An aspartate in a strand of the target was the most distinctive residue of this site, meeting the starting nanobody through packing, a hydrogen bond and a salt bridge. The target was an SHSP domain-containing protein from Sulfolobaceae.

Target sequence: MITMPAFKDLYEMIRQLMDEEEEEIENTINEAEKEIEGMIPLYTRYEEGGSLYYIIDVPFINYSTVYVKIEKNHLDFSCQDKKQRKYTLRIKIPEKYQNYDVKVINRKGFVKIVLSKT

Starting nanobody: EVQLVESGGGLVQPGGSLRLSCAASGFPINTYSMAWFRQAPGKEREGVSGINMARDSTYYADSVKGRFTISSDNAKNTVYLQMNSLRPEDTAVYYCARSDTLTNRLLEESKYDYWGKGTLVTVSS

Every structure here, and every gain, loss or lack of change in binding, was computed rather than measured. Numbering runs sequentially along each chain, not by an antibody scheme. The binder's CDR1 and CDR2 lay along target residues Val66 to Ile70, while CDR3 followed the strand beginning at that aspartate, Asp101. Each variant carried substitutions in the best binder so far, the incumbent, and was compared with it.

Ala54 to Gly in CDR2, with Thr101 to Val in CDR3, was predicted to diminish binding. Glycine kept the backbone hydrogen bond with target Ile70 but, lacking a methyl group, lost the packing against Val68 and Ile70. Valine still touched target Asp101 but left Lys103. Either loss could have mattered.

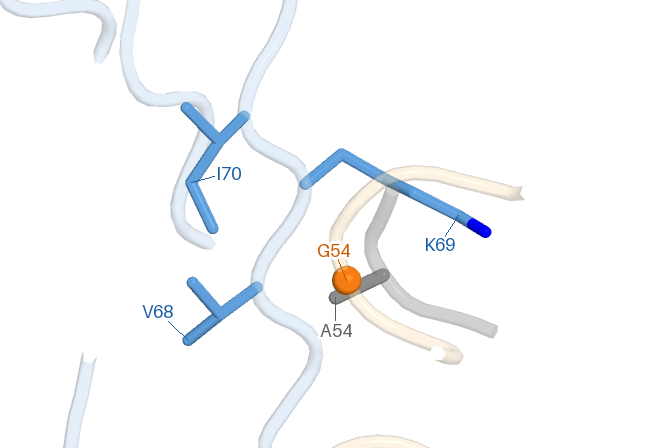
Ala54 to Gly, with the old side chain gray, the new residue orange, and target Val68, Lys69 and Ile70 blue. Dashes in these pictures mark polar contacts in a single prediction; the discussion ignores those that don't recur across predictions.

Met53 to Thr in CDR2 and Glu108 to Asp in CDR3 were together predicted to boost binding, and both were carried forward. Position 53 only grazed target Lys69 before and after, and neither acid at 108 held a lasting contact. The contacts did not explain the gain.

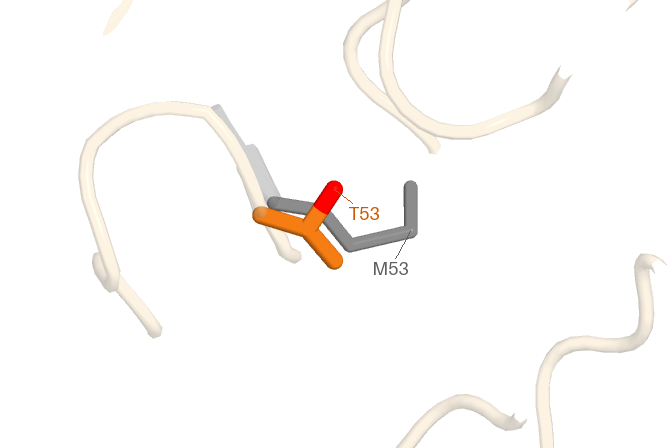
Met53 to Thr, with no target residue near enough to draw.

Leu102 to Phe in CDR3 was expected to hurt greatly. The backbone hydrogen bond and packing with target Val102 survived, but the ring leaned on Val104 instead of Ile70, and binder Ala54 lost its packing. The bulkier side chain may have crowded the hydrophobic patch shared with CDR2.

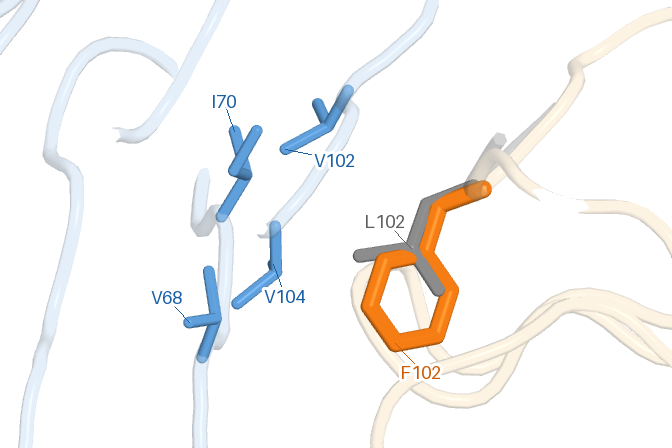
Leu102 to Phe among target Val68, Ile70, Val102 and Val104.

With Pro28 to Tyr in CDR1, predicted binding was sharply reduced. Proline had rested against target Tyr63, and tyrosine reached Ser64 too. However, binder Asn30 left target Tyr67 and moved its hydrogen bond from the backbone of Val68 to Val66, suggesting that the added contact came with a disturbed loop.

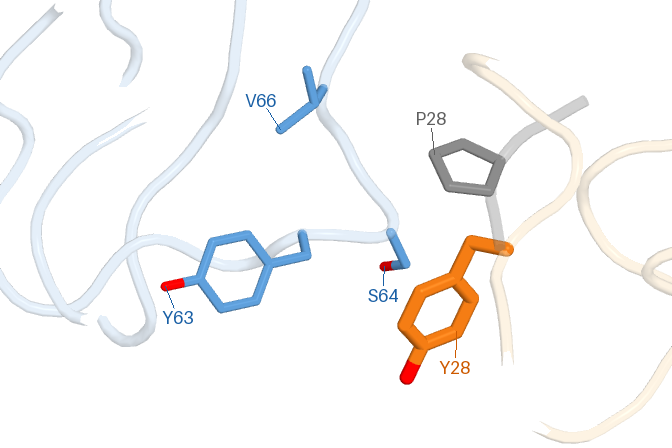
Pro28 to Tyr beside target Tyr63, Ser64 and Val66.

The variant with Tyr32 to Met in CDR1 was expected to be a stronger binder and became the incumbent. Methionine gave up a hydrogen bond to target Tyr63 and found no stable partner. Binder Asp100 also lost target Lys103, but binder Pro28 and Thr101 gained packing against target Ser64 and Asp101, respectively. The benefit was probably indirect.

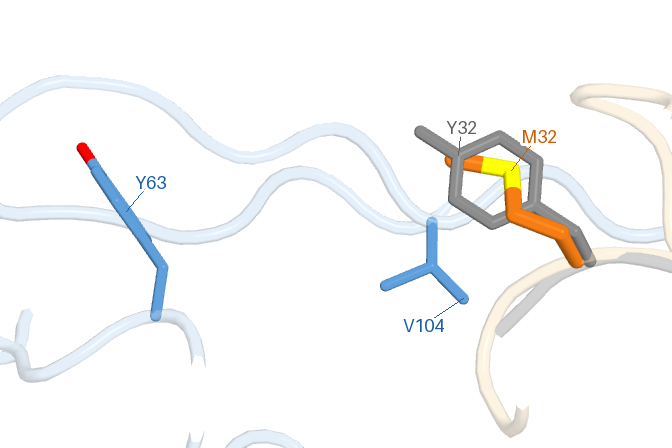
Tyr32 to Met near target Tyr63 and Val104.

Arg55 to Lys in CDR2, with Asn104 to Gln in CDR3, was predicted to diminish binding greatly. Arginine had lain against target Ile70 and hydrogen-bonded to the backbone of Tyr100, whereas lysine merely brushed Lys69 and Ile70. Position 104 stayed peripheral, so losing arginine's longer reach was the likelier cause, though it was not isolated.

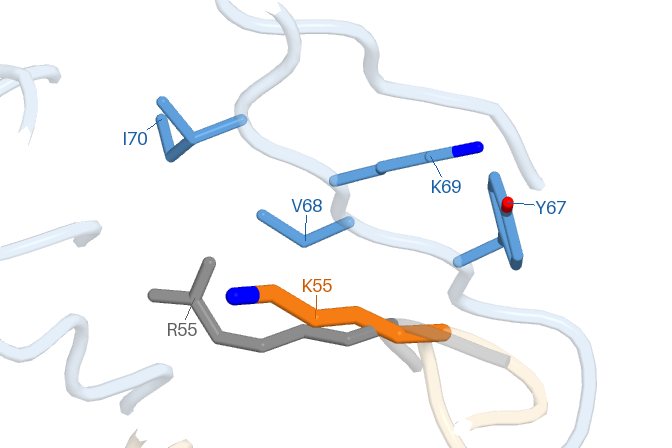
Arg55 to Lys beside target Tyr67 through Ile70, with the old binder laid onto the new pose.

Thr101 to Arg left predicted binding essentially unchanged, and the incumbent stayed. Arginine kept the packing against target Asp101 and Lys103, adding a salt bridge to Asp101 and a hydrogen bond to Ser116. Its positive charge also approached that of Lys103, which may have offset those gains.

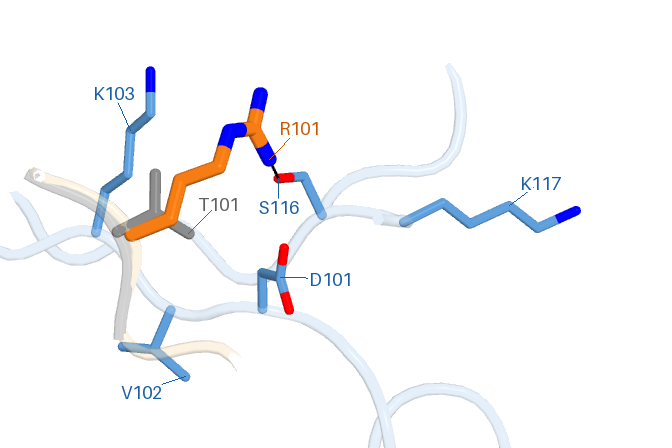
Thr101 to Arg with target Asp101, Lys103 and Ser116.

Pro28 to Thr with Ala54 to Gly was expected to give a much weaker binder. Threonine preserved proline's contact with target Ser64, while glycine again shed the packing against Val68 and Ile70. Both substitutions allowed more backbone freedom, which may have added to the cost.

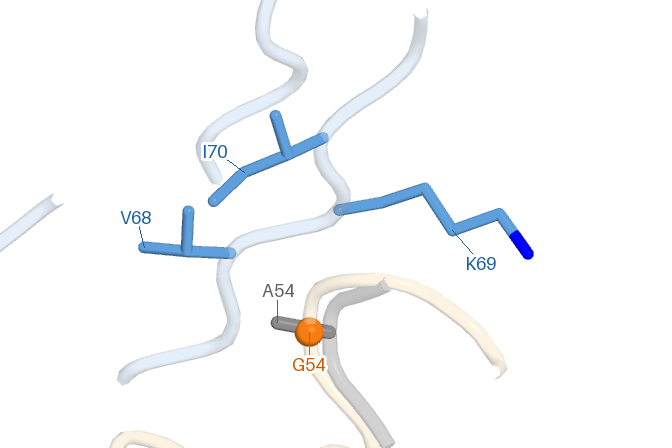
Ala54 to Gly facing target Val68, Lys69 and Ile70.

With Thr101 to Arg and Arg105 to Lys in CDR3, predicted binding was improved, and both entered the incumbent. Arg101 lay against target Asp101 and Lys103, this time without its salt bridge. Lys105 reached target Thr118, where arginine had held no contact, and binder Asp100 regained its salt bridge with target Lys103. Since Arg101 alone had been neutral, the gain seemed to require Lys105, by itself or in partnership.

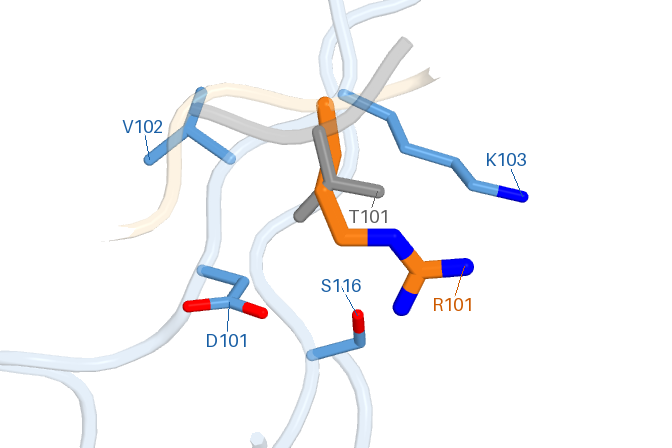
Thr101 to Arg alongside target Asp101, Val102, Lys103 and Ser116.

Asn30 to Leu in CDR1 and Asp56 to Trp in CDR2 were together expected to hurt severely, and the complex could not be modelled reliably. Asparagine had packed against target Tyr67 and Val68 and hydrogen-bonded to the Val68 backbone, while aspartate had paired with Lys69. The hydrophobic replacements presumably could not supply those polar interactions.

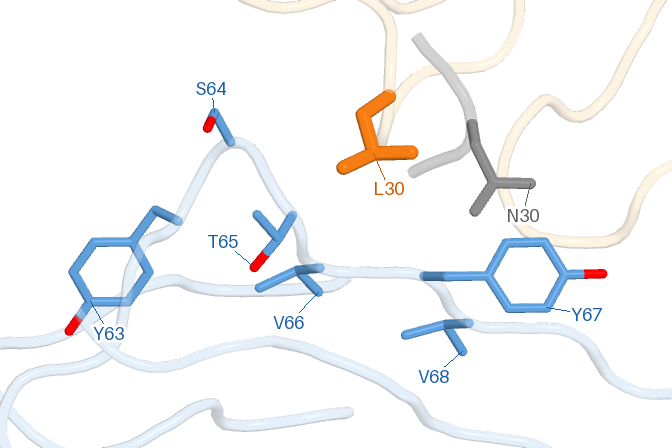
Asn30 to Leu along target Tyr63 through Val68.

Thr31 to Met in CDR1 was predicted to diminish binding greatly. Methionine touched the same target residues, Val66 and Val104, but the nanobody shifted. Binder Pro28 came away from target Tyr63 and Ser64, and binder Asn30 lost its packing against Val68. There was probably too little room for a long side chain.

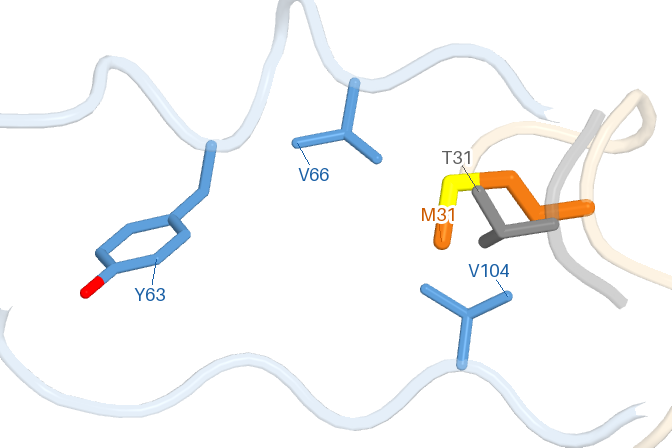
Thr31 to Met with target Tyr63, Val66 and Val104.

Ala54 to Asp, with Lys111 to Phe in CDR3, was expected to yield a far weaker binder, and its placement was uncertain. In the incumbent, alanine faced target Val68 and Ile70, while lysine formed a salt bridge with Asp101 and a hydrogen bond to the Thr118 backbone. Burying a charge and removing an ion pair were both plausible costs.

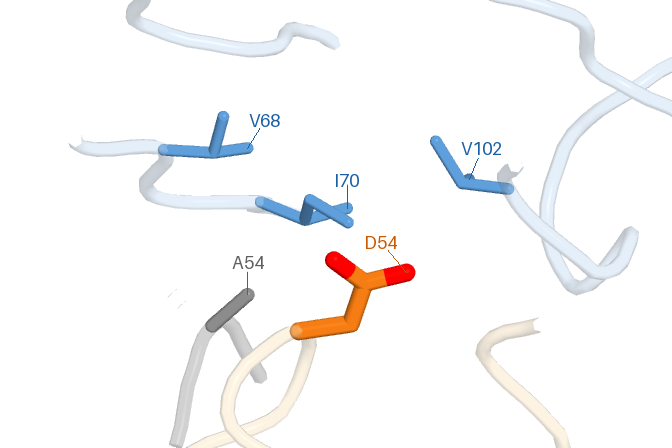
Ala54 to Asp near target Val68, Ile70 and Val102, with the variant laid onto the earlier pose.

After Pro28 to Arg and Leu102 to Asn, predicted binding was greatly reduced, with no dependable binding geometry. Proline had rested on target Tyr63 and Ser64, and leucine on Val102. Asparagine, though near leucine in size, was probably too polar for that surface, but its effect could not be separated from arginine's.

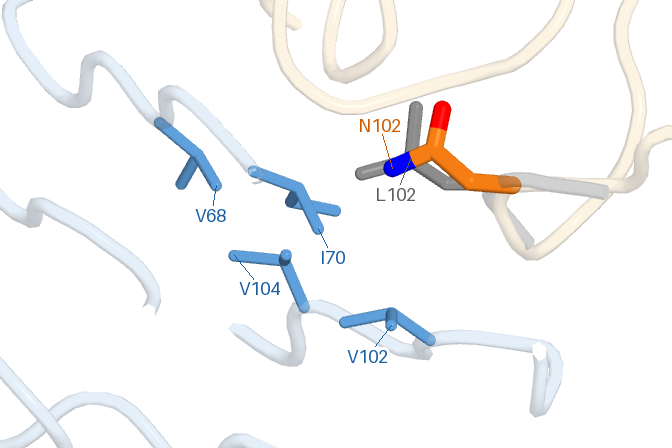
Leu102 to Asn among target Val68, Ile70, Val102 and Val104, superposed on the earlier pose.

Ala54 to Gly on its own was expected to hurt. The backbone hydrogen bond with target Ile70 again persisted while the packing against Val68 and Ile70 vanished. This isolated the substitution and suggested that even one methyl group mattered on this hydrophobic patch.

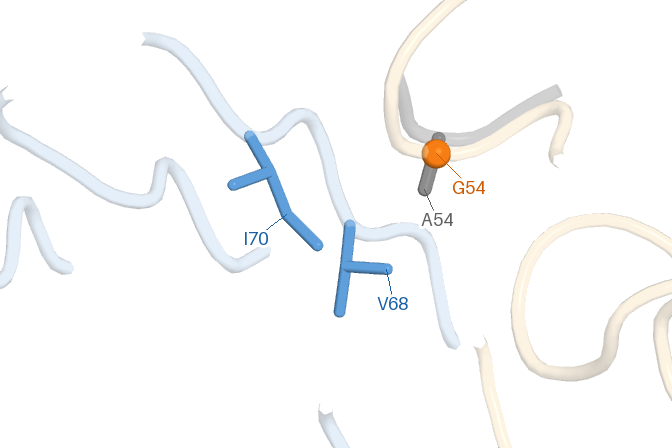
Ala54 to Gly opposite target Val68 and Ile70.

Asp56 to Leu with Arg101 to His was predicted to diminish binding sharply. Leucine lost the salt bridge with target Lys69 and made no lasting contact. Histidine retained the packing against target Asp101 and Lys103 without the close like charges, so the broken salt bridge was the more plausible cause.

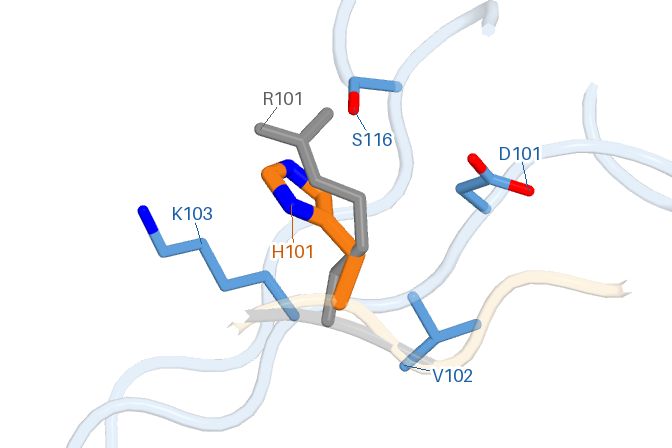
Arg101 to His beside target Asp101, Val102, Lys103 and Ser116.

The variant with Phe27 to Ile in CDR1 and Arg55 to Leu was expected to be a much weaker binder and could not be placed with confidence. Phenylalanine had only skimmed target Tyr63. Arginine had covered target Ile70 and donated a hydrogen bond to the Tyr100 backbone, which leucine's side chain could not do, although either substitution might have contributed.

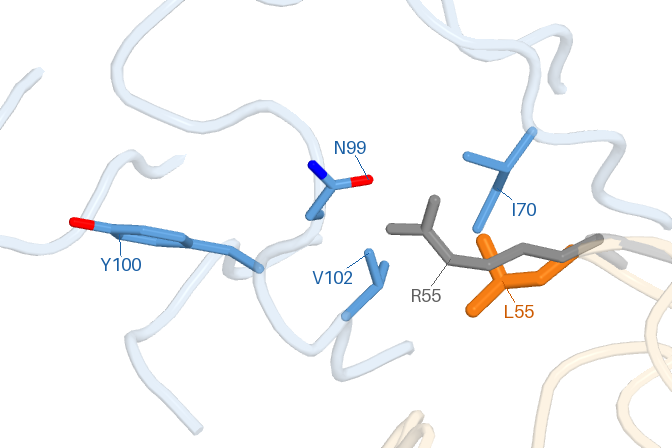
Arg55 to Leu near target Ile70, Asn99, Tyr100 and Val102, superposed on the earlier pose.

Asn30 to Asp with Ala54 to Glu greatly reduced predicted binding and left no trustworthy model of the complex. Aspartate lacked the amide that had donated a hydrogen bond to the backbone of target Val68. Glutamate would have brought bulk and charge against Val68 and Ile70, so either could have been responsible.

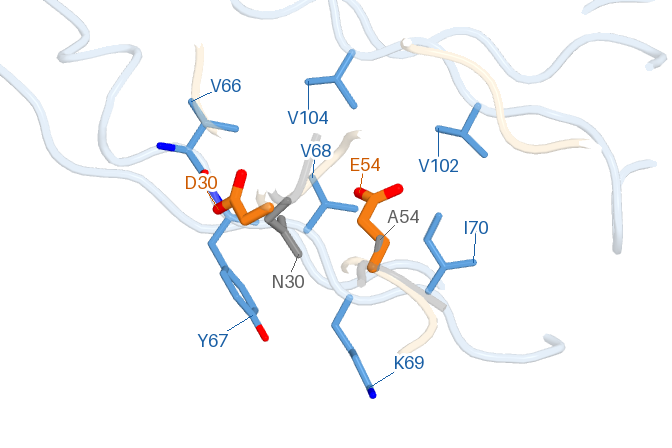
Ala54 to Glu and Asn30 to Asp along target Val66 through Ile70, superposed on the earlier pose.

Thr103 to Lys in CDR3 was predicted to diminish binding. Threonine's hydrogen bond to target Asp101 gave way to packing and a salt bridge, but binder Lys111 and Arg101 lost their own contacts with that aspartate. The new lysine apparently competed for a partner that was already engaged.

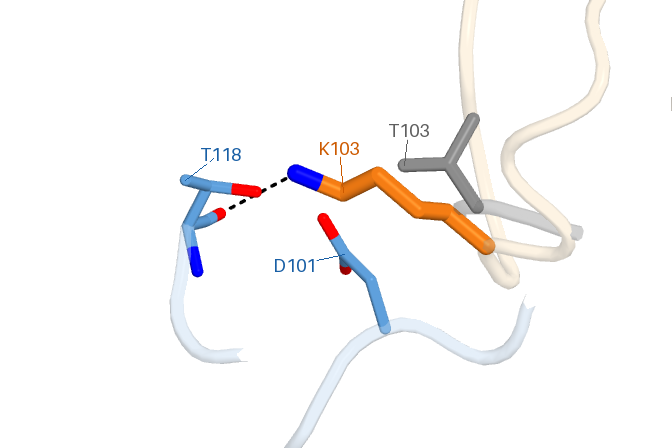
Thr103 to Lys with target Asp101 and Thr118.

The best design overall carried Tyr32 to Met, Met53 to Thr, Thr101 to Arg, Arg105 to Lys and Glu108 to Asp. It was expected to be a far stronger binder than the start, and its interface was modelled with confidence.

Final nanobody: EVQLVESGGGLVQPGGSLRLSCAASGFPINTMSMAWFRQAPGKEREGVSGINTARDSTYYADSVKGRFTISSDNAKNTVYLQMNSLRPEDTAVYYCARSDRLTNKLLDESKYDYWGKGTLVTVSS

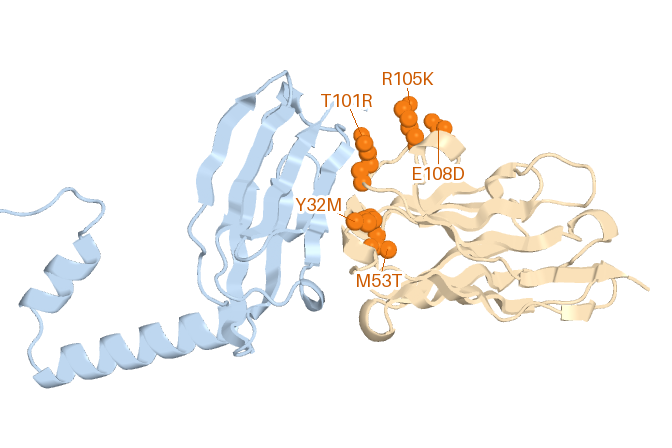
The whole final complex, with the target pale blue, the binder pale orange and side chains that differ from the start as orange spheres.

The predictions favored a binder that hydrogen-bonded backbone to backbone with target Ile70 and Val102 and fitted the nearby hydrophobic surface with modest side chains: Thr31, Ala54 and Leu102. Around these, they favored Pro28 against target Tyr63 and Ser64, Asn30 and Arg55 as donors to the target backbone, and Asp56 opposite target Lys69, though evidence for those polar residues came from paired substitutions. In CDR3 they favored neutral Thr103 and positive Lys111 at target Asp101, and Lys105 against target Thr118 with binder Arg101 present. Methionine was preferred to tyrosine at binder position 32. They argued against extra bulk at 28, 31 or 102, glycine and probably acids at 54, hydrophobic replacements for the polar contacts, and a competing positive charge at 103.